The target was the thioredoxin domain of chloroplastic M-type thioredoxin from Zea mays.

Its sequence was: SKNAVDEVVVADEKNWDGLVMACETPVLVEFWAPWCGPCRMIAPVIDELAKDYAGKITCCKVNTDDSPNVASTYGIRSIPTVLIFKGGEKKESVIGAVPKSTLTTLIDKYIG

The starting antibody Fv, with its heavy chain (HC) and light chain (LC) each numbered sequentially, was: VH: EVQLVQSGAEVKKPGSSVKVSCKASGGISSADSFSWVRQAPGQGLEWMGGIDLVFDTANYAQKFQGRVTITADESTSTAYMELSSLRSEDTAVYYCARRQYLGGRGGRFLTSWGQGTLVTVSS VL: NFMLTQPHSVSESPGKTVTISCTRSSGSIGRYYVYWYQQRPGSAPTTVIYRNSNRPSGVPDRFSGSIDSSSNSASLTISGLKTEDEADYYCQSYDGSLNTWVFGGGTKLTVL

Predicted structure:
Amino acid sequence: SKNAVDEVVVADEKNWDGLVMACETPVLVEFWAPWCGPCRMIAPVIDELAKDYAGKITCCKVNTDDSPNVASTYGIRSIPTVLIFKGGEKKESVIGAVPKSTLTTLIDKYIG
Amino acid sequence: EVQLVQSGAEVKKPGSSVKVSCKASGGISSADSFSWVRQAPGQGLEWMGGIDLVFDTANYAQKFQGRVTITADESTSTAYMELSSLRSEDTAVYYCARRQYLGGRGGRFLTSWGQGTLVTVSS
Amino acid sequence: NFMLTQPHSVSESPGKTVTISCTRSSGSIGRYYVYWYQQRPGSAPTTVIYRNSNRPSGVPDRFSGSIDSSSNSASLTISGLKTEDEADYYCQSYDGSLNTWVFGGGTKLTVL
């Protein structure tokens, strides 16, 4: 697609090293699975964040059923869980389906 | 310092395959990855693909998808690249490069390069 | 996908400063880290800059890297130029849309 990075991008075991670890700007990553009801509640929030912060952060999602090694590497024990990376380092960890304002407060710490 | 030692030069016929090895003298870690980069005579560097040992997954440049296979053997500390259906355009020096994760410092970079392996494809 | 465009060649006298540019054709240069490699004739490449501006151990501090968002480019600057710096130089960055790594076309530095 030629569109700007204003949509949630799928991260997985193949692209993690480039997409997340080689990204200089902040990366927000939601860990989810299709069987997870609360994950459905937070999904539209993540979509909104991708649009609101287009050009400033990258928003990603990891399906834990498809990418168990990414989940285990970061100690994901429950879903949804949101991690925020900056410069390839994990900076924030948020467990559960939280309000958008909780996420924007955390994101704003790493922008500019 | 860890050195990467590649297998020797090869001369191949069109249509055949080549498998180049890359041994890390100090061993390899499950936190490492390897990239394969080639350079045709008088040309620049071209990324072919790599393997991430954390996830045991390989990723390939679109140009080589279907012709290249990259693997690693942790017990022998060796990464491999196999390129099939060789053509004269595949004549190049093939380099392996080790990407190390610095843990908590954010990201990885190519910390060491092998000496290169010349593969010549001639009829 | 995108290209990283470098000048084909640059030359400068010993002791002077040279700058090699690396311009990204689409997408922001600042989103993904830029890496720089030196390749002397007949030798394997070596990494001289990683993550935009960091030097690996053993690389002299006269090598520096920078990012210019306004021109959508990265630069490698070599001050106090020495004859041993005569080499080909390549930049590299990540293609988030194809999940692949891309090298610039390379720049031949001649030290006269």

All the structures and shifts in binding described here were predicted by a computational model, and none was measured.

We began with LC Asn99Ser, in the third light-chain loop, where the asparagine rested against target Asn15. The modelled interaction got stronger, and this design became the current lead. The serine formed a hydrogen bond to Asn15, perhaps because its shorter side chain put a polar group at a better distance. Two contacts also appeared on the other chain, where HC Thr57 hydrogen-bonded to target Glu13 and HC Asn59 settled against target Lys14.

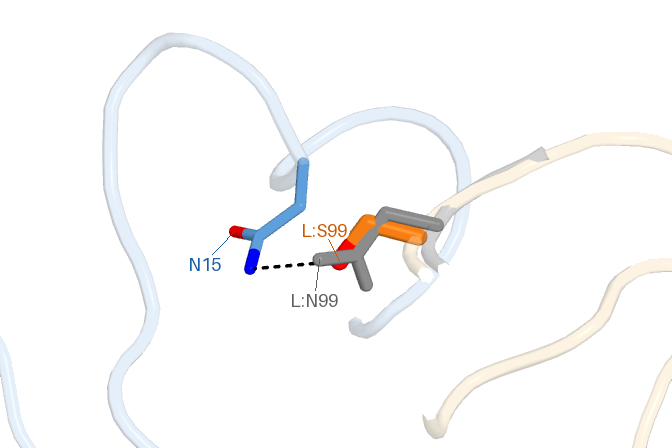
LC Asn99Ser is shown beside target Asn15, with the old side chain in gray, the new one in orange and the target in blue. Only one of the repeated predictions is pictured each time, with dashes for its possible hydrogen bonds; the text follows the consensus of the predictions, so the two can differ.

The next design combined LC Tyr33Ile with LC Trp101His. The tyrosine, in the first light-chain loop, lay across target Ala22, Cys23 and Glu24 and shared a backbone hydrogen bond with Ala22. The tryptophan, in the third loop, leaned on that same alanine. Together the changes were predicted to weaken binding greatly, and neither was kept. The model could not place this antibody with confidence, so there were no new contacts to interpret. Losing two large rings around Ala22 may have left that patch poorly covered, though their effects could not be separated.

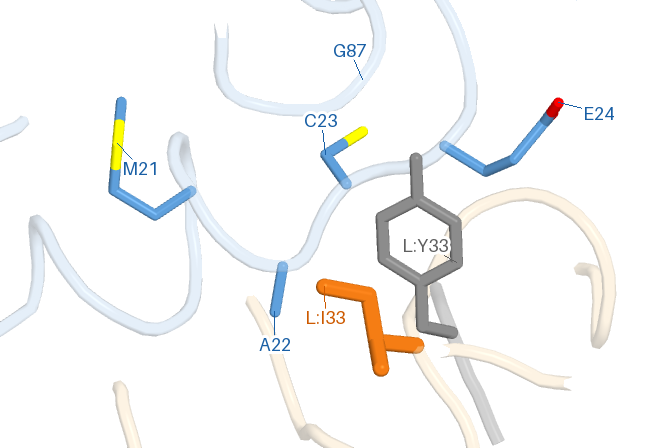
LC Tyr33Ile is overlaid on the earlier pose, near target Met21, Ala22, Cys23, Glu24 and Gly87.

Then came HC Arg108Lys and LC Gly96Asn, each in its chain's third loop. The arginine made a salt bridge with target Asp17, while the glycine only grazed target Leu19. Here the modelled interaction got weaker, leaving the current lead in place. The lysine hardly reached Asp17, the asparagine merely brushed target Val5 and Leu19, and LC Arg31 lost its packing against target Val5 and Thr58. Lysine kept the positive charge, but may have lacked the reach and the broad hydrogen-bonding head of arginine.

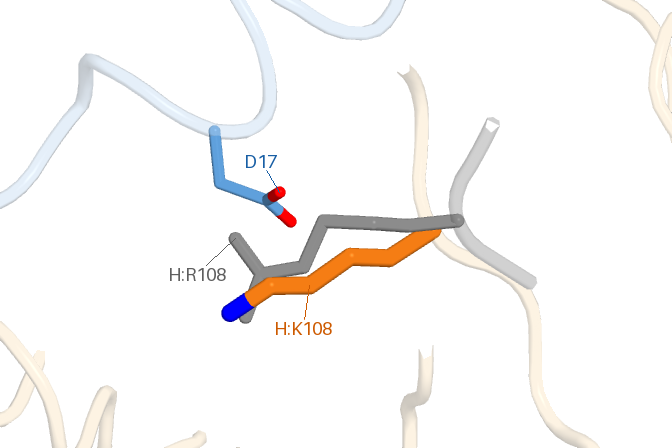
HC Arg108Lys is shown with target Asp17.

Another design paired HC Thr57Ala with LC Tyr33Ser. The threonine, in the second heavy-chain loop, hydrogen-bonded to target Glu13 and touched both it and Lys14. The tyrosine still covered target Ala22 through Glu24. This pair was predicted to strengthen binding, and both changes went into the current lead.

The alanine retained only the packing against Glu13. The serine kept the backbone bond and contact with Ala22, adding another hydrogen bond to that backbone and one to Glu24. Nearby, LC Arg51 gained a salt bridge with Glu24 and moved its hydrogen bond from the backbone of target Gly87 to that of Met21. A small hydroxyl-bearing side chain plausibly left room for this polar network, but neither change was tested alone.

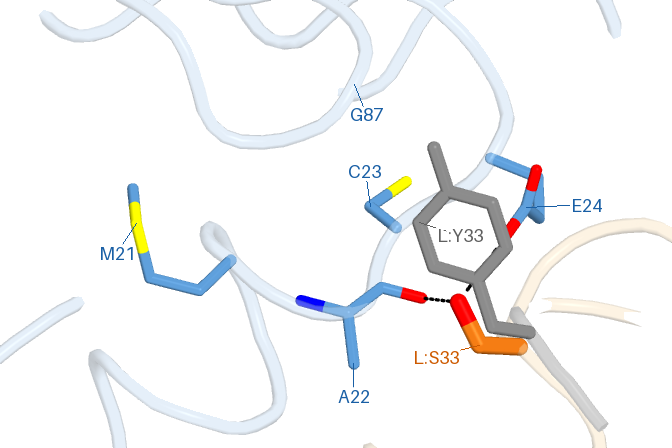
LC Tyr33Ser is shown among target Met21, Ala22, Cys23, Glu24 and Gly87.

From there we turned to HC Asp52Arg, in the second heavy-chain loop. The aspartate sat close to target Asp17, one negative charge beside another. The modelled interaction got weaker, and the design was set aside. The arginine did form a salt bridge with Asp17, but the antibody shifted, HC Arg99 lost its own bridge to that residue, and LC Trp101 came away from target Gly18. In this setting, the new charge pair apparently displaced an existing one and cost some packing as well.

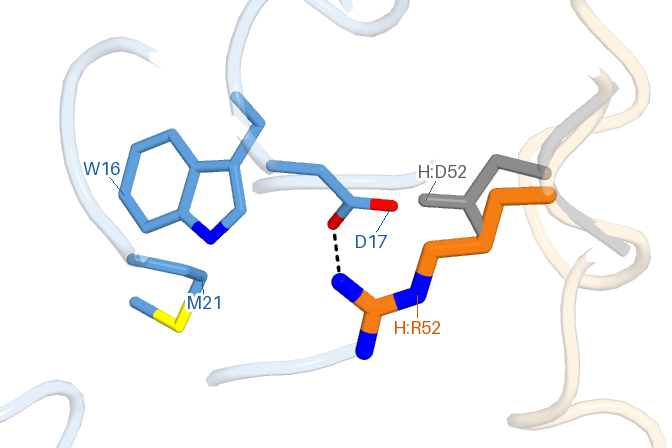
HC Asp52Arg is shown with target Trp16, Asp17 and Met21.

HC Gly104Leu put a hydrophobic side chain into the third heavy-chain loop, where the glycine had only a glancing contact with target Glu89. Predicted binding stayed about the same, so the current lead stood. The leucine skimmed target Thr73, Tyr74, Gly88 and Lys90. Elsewhere, gains such as HC Tyr101 meeting target Met21 came with the loss of contact between LC Trp101 and target Gly18. The leucine probably buried too little surface to matter.

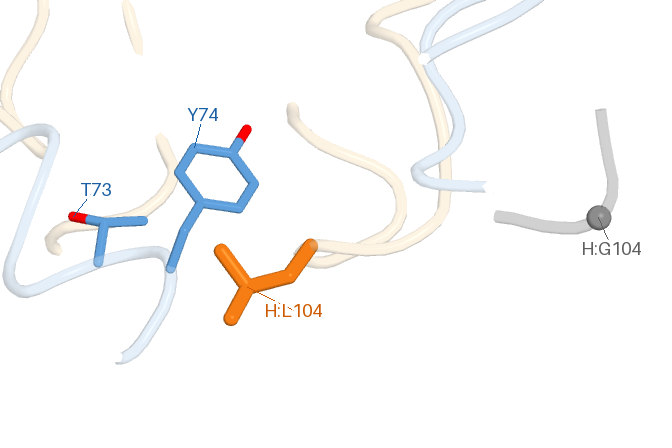
HC Gly104Leu is shown near target Thr73 and Tyr74, with the earlier binder superimposed on the new pose.

The following design combined HC Asp52Arg with HC Leu102Ser. The aspartate again faced target Asp17, and the leucine, in the third heavy-chain loop, had no consistent contact with the target. The modelled interaction got stronger, making this the current lead.

The arginine both lay against Asp17 and formed a salt bridge with it. HC Ser33 added a hydrogen bond to Asp17, and HC Tyr101 closed onto Asp17 and target Met21. HC Arg99 again lost its bridge, and the light chain gave up some contact with target Met21 and Ala22. Since the arginine alone had weakened predicted binding, HC Ser102 made the difference in its presence, despite finding no steady partner on the target. It may have let the loop settle differently, although the contacts did not show how.

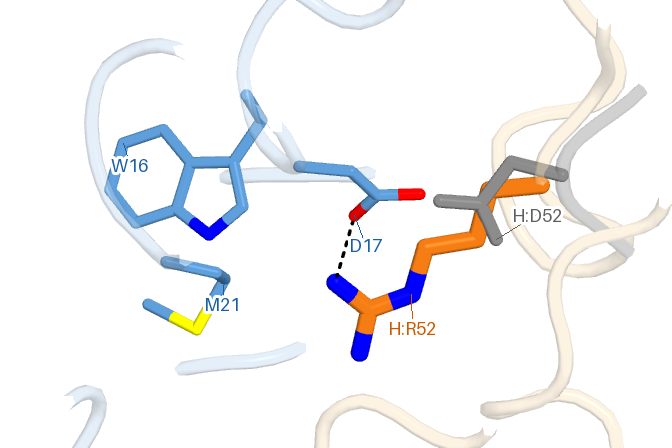
HC Asp52Arg is shown in this design beside target Trp16, Asp17 and Met21.

Next were HC Arg108Thr and LC Tyr32Asn. In the current lead, the arginine's salt bridge was with target Glu89, while the tyrosine, in the first light-chain loop, rested on target Leu19 and Cys23. The combination was predicted to weaken binding and was dropped. The antibody adopted a different pose, with the threonine lacking a stable partner and the asparagine hydrogen-bonding to the backbone of target Gly112. Losing the charge pair, the aromatic cover over a hydrophobic patch, or both could explain the result.

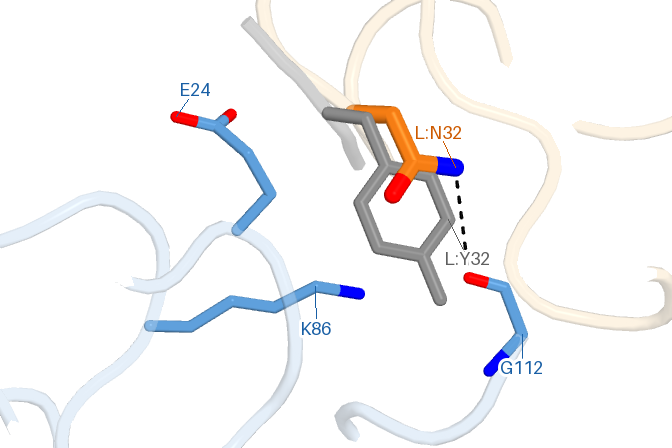
LC Tyr32Asn is shown with target Glu24, Lys86 and Gly112, with the earlier binder superimposed on the new pose.

LC Trp101Ser was tried by itself, replacing the ring that lay against target Ala22. The modelled interaction became much weaker, and the tryptophan stayed. The serine made no lasting contact, and the antibody sat differently on the target. This isolated the position as the earlier histidine design had not. Both results fitted the idea that a large ring was needed to fill the space beside so small a target side chain.

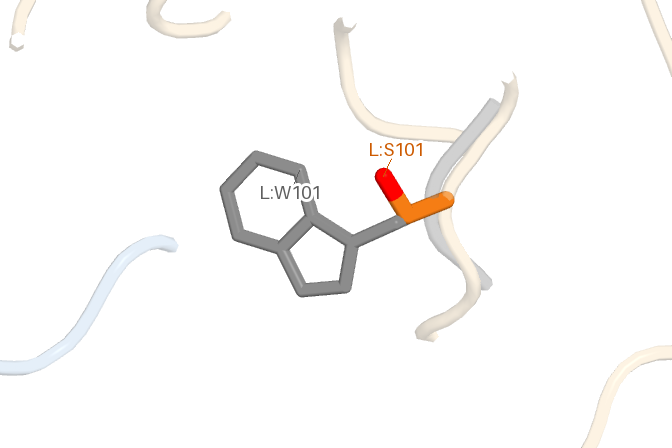
LC Trp101Ser is shown with the earlier binder superimposed on the new pose and no target residue near enough to draw.

We then had HC Ser33Thr and HC Asn59Tyr, in the first and second heavy-chain loops. The serine hydrogen-bonded to target Asp17, and the asparagine touched target Lys14. The modelled interaction was essentially unchanged, and neither change was carried forward. The threonine preserved the hydrogen bond, while the tyrosine kept the Lys14 contact and added its own bond to Asp17. Meanwhile, LC Tyr32 traded target Cys23 for Gly18. With Asp17 already well supplied with partners, another may have offered little.

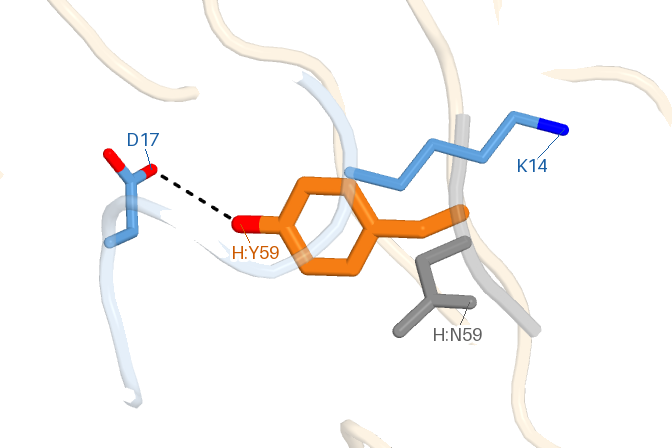
HC Asn59Tyr is shown with target Lys14 and Asp17.

HC Ala57Arg came together with LC Ser33Tyr. The alanine sat against target Glu13, and the serine hydrogen-bonded to target Glu24 and the backbone of Ala22. These changes were predicted to weaken binding sharply, so the current lead was retained. In a different pose, the arginine reached target Val5 and the backbones of Lys2 and Ala4, while the tyrosine touched and hydrogen-bonded to target Gly87. Added bulk at either position may have been hard to accommodate, although the starting design had held a tyrosine at LC position 33.

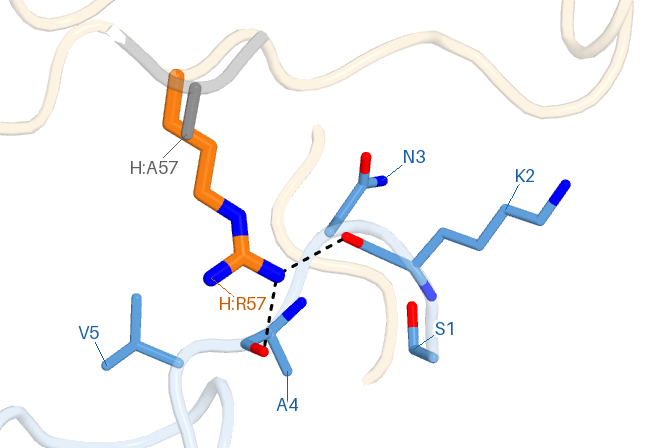
HC Ala57Arg is shown near target Ser1 through Val5, with the earlier binder superimposed on the new pose.

HC Arg52Leu replaced the side chain that lay along target Asp17 and paired with its charge. A weaker modelled interaction followed, and the arginine was kept. The leucine touched target Trp16 and Asp17 but could make no salt bridge. HC Phe55 also lost its backbone hydrogen bond to target Asn69, and LC Tyr32 lost contact with target Cys23. Hydrophobic contact seemed a poor substitute for charge pairing next to a carboxylate.

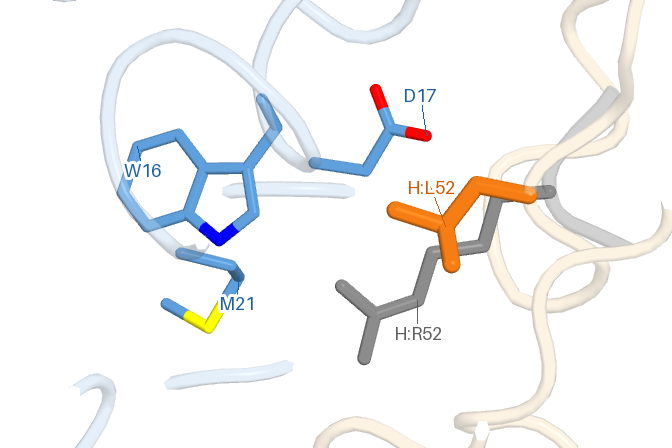
HC Arg52Leu is shown with target Trp16, Asp17 and Met21.

On the light chain, LC Arg31Tyr was combined with LC Ser99Asn. The arginine, in the first loop, touched target Val5, hydrogen-bonded to Thr58 and shared a backbone bond with Glu24. The serine by now only brushed target Asn15. The modelled interaction got far weaker, and both changes were discarded. The antibody docked differently, with the tyrosine against target Gly112 and bonding through its backbone to Lys86, and the asparagine bonding to the backbone of target Gly55. Losing the arginine's contacts seemed the likelier cause, since the starting design had accommodated the asparagine, but no design isolated it.

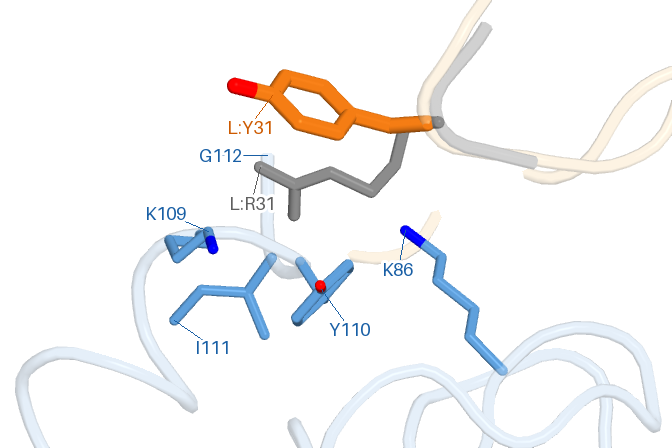
LC Arg31Tyr is shown near target Lys86 and Lys109 through Gly112, with the earlier binder superimposed on the new pose.

On the heavy chain, HC Phe55Met was paired with HC Tyr101Asp. The phenylalanine, in the second loop, nestled among target Glu13, Trp16, Asn69 and Val70, with a backbone hydrogen bond to Asn69. The tyrosine, in the third, covered target Asp17 and Met21. The pair was predicted to weaken binding and was not adopted. The methionine kept all of the phenylalanine's contacts, and HC Ala57 gained one with target Lys14, but the aspartate scarcely reached Met21. Trading a ring for a negative charge near Asp17 was a plausible cause, though the methionine may also have contributed.

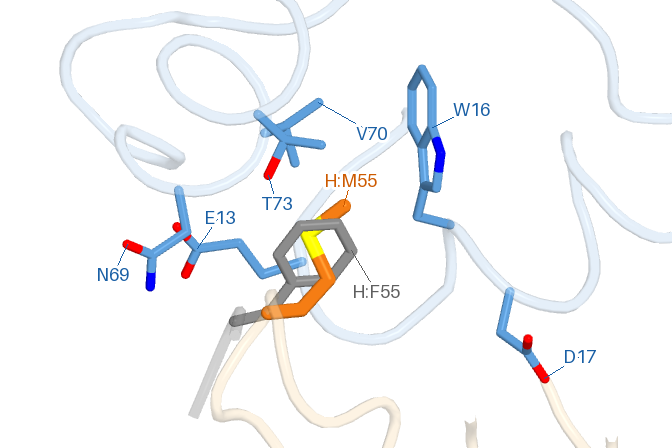
HC Phe55Met is shown among target Glu13, Trp16, Asp17, Asn69, Val70 and Thr73.

The best design overall therefore carried HC Asp52Arg, HC Thr57Ala, HC Leu102Ser, LC Tyr33Ser and LC Asn99Ser. Its modelled interaction was far stronger than that of the starting antibody, and its interface was predicted with confidence.

Its sequence was: VH: EVQLVQSGAEVKKPGSSVKVSCKASGGISSADSFSWVRQAPGQGLEWMGGIRLVFDAANYAQKFQGRVTITADESTSTAYMELSSLRSEDTAVYYCARRQYSGGRGGRFLTSWGQGTLVTVSS VL: NFMLTQPHSVSESPGKTVTISCTRSSGSIGRYSVYWYQQRPGSAPTTVIYRNSNRPSGVPDRFSGSIDSSSNSASLTISGLKTEDEADYYCQSYDGSLSTWVFGGGTKLTVL

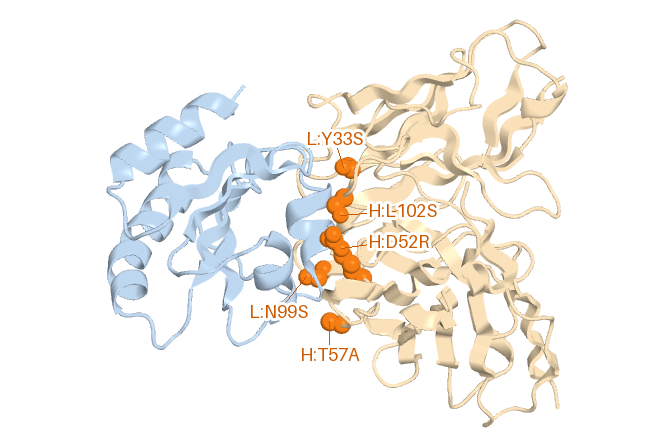
The whole final complex is shown with the target in pale blue, the binder in pale orange and the side chains that differ from the start as orange spheres.

So what did this target want from a binder? Around target Asp17, the predictions favored a long positive side chain at HC Arg52, a small hydroxyl at HC position 33, either serine or threonine, and probably the ring of HC Tyr101. The arginine improved on aspartate only when accompanied by HC Ser102. Alongside these, HC Phe55 supplied hydrophobic bulk against target Trp16 and Val70, the small HC Ala57 fitted beside target Glu13, and HC Arg108 and HC Phe109 met target Glu89 and Gly88, respectively.

Along target Leu19 to Glu24, the predictions favored aromatic cover combined with hydrogen bonds to the backbone. The clearest case was the large ring of LC Trp101 against target Ala22. Paired changes also supported an aromatic LC Tyr32, a small polar LC Ser33 and a long, hydrogen-bonding LC Arg31.

The predictions argued against shrinking LC Trp101 or putting leucine at HC position 52 and, less directly, against shortening HC Arg108, placing an acid at HC position 101, or enlarging HC Ala57 and LC Ser33 together. They gave little reward for extra bulk at the rim or yet another hydrogen bond to target Asp17, and they favored a new salt bridge when the neighboring loops could also close around it.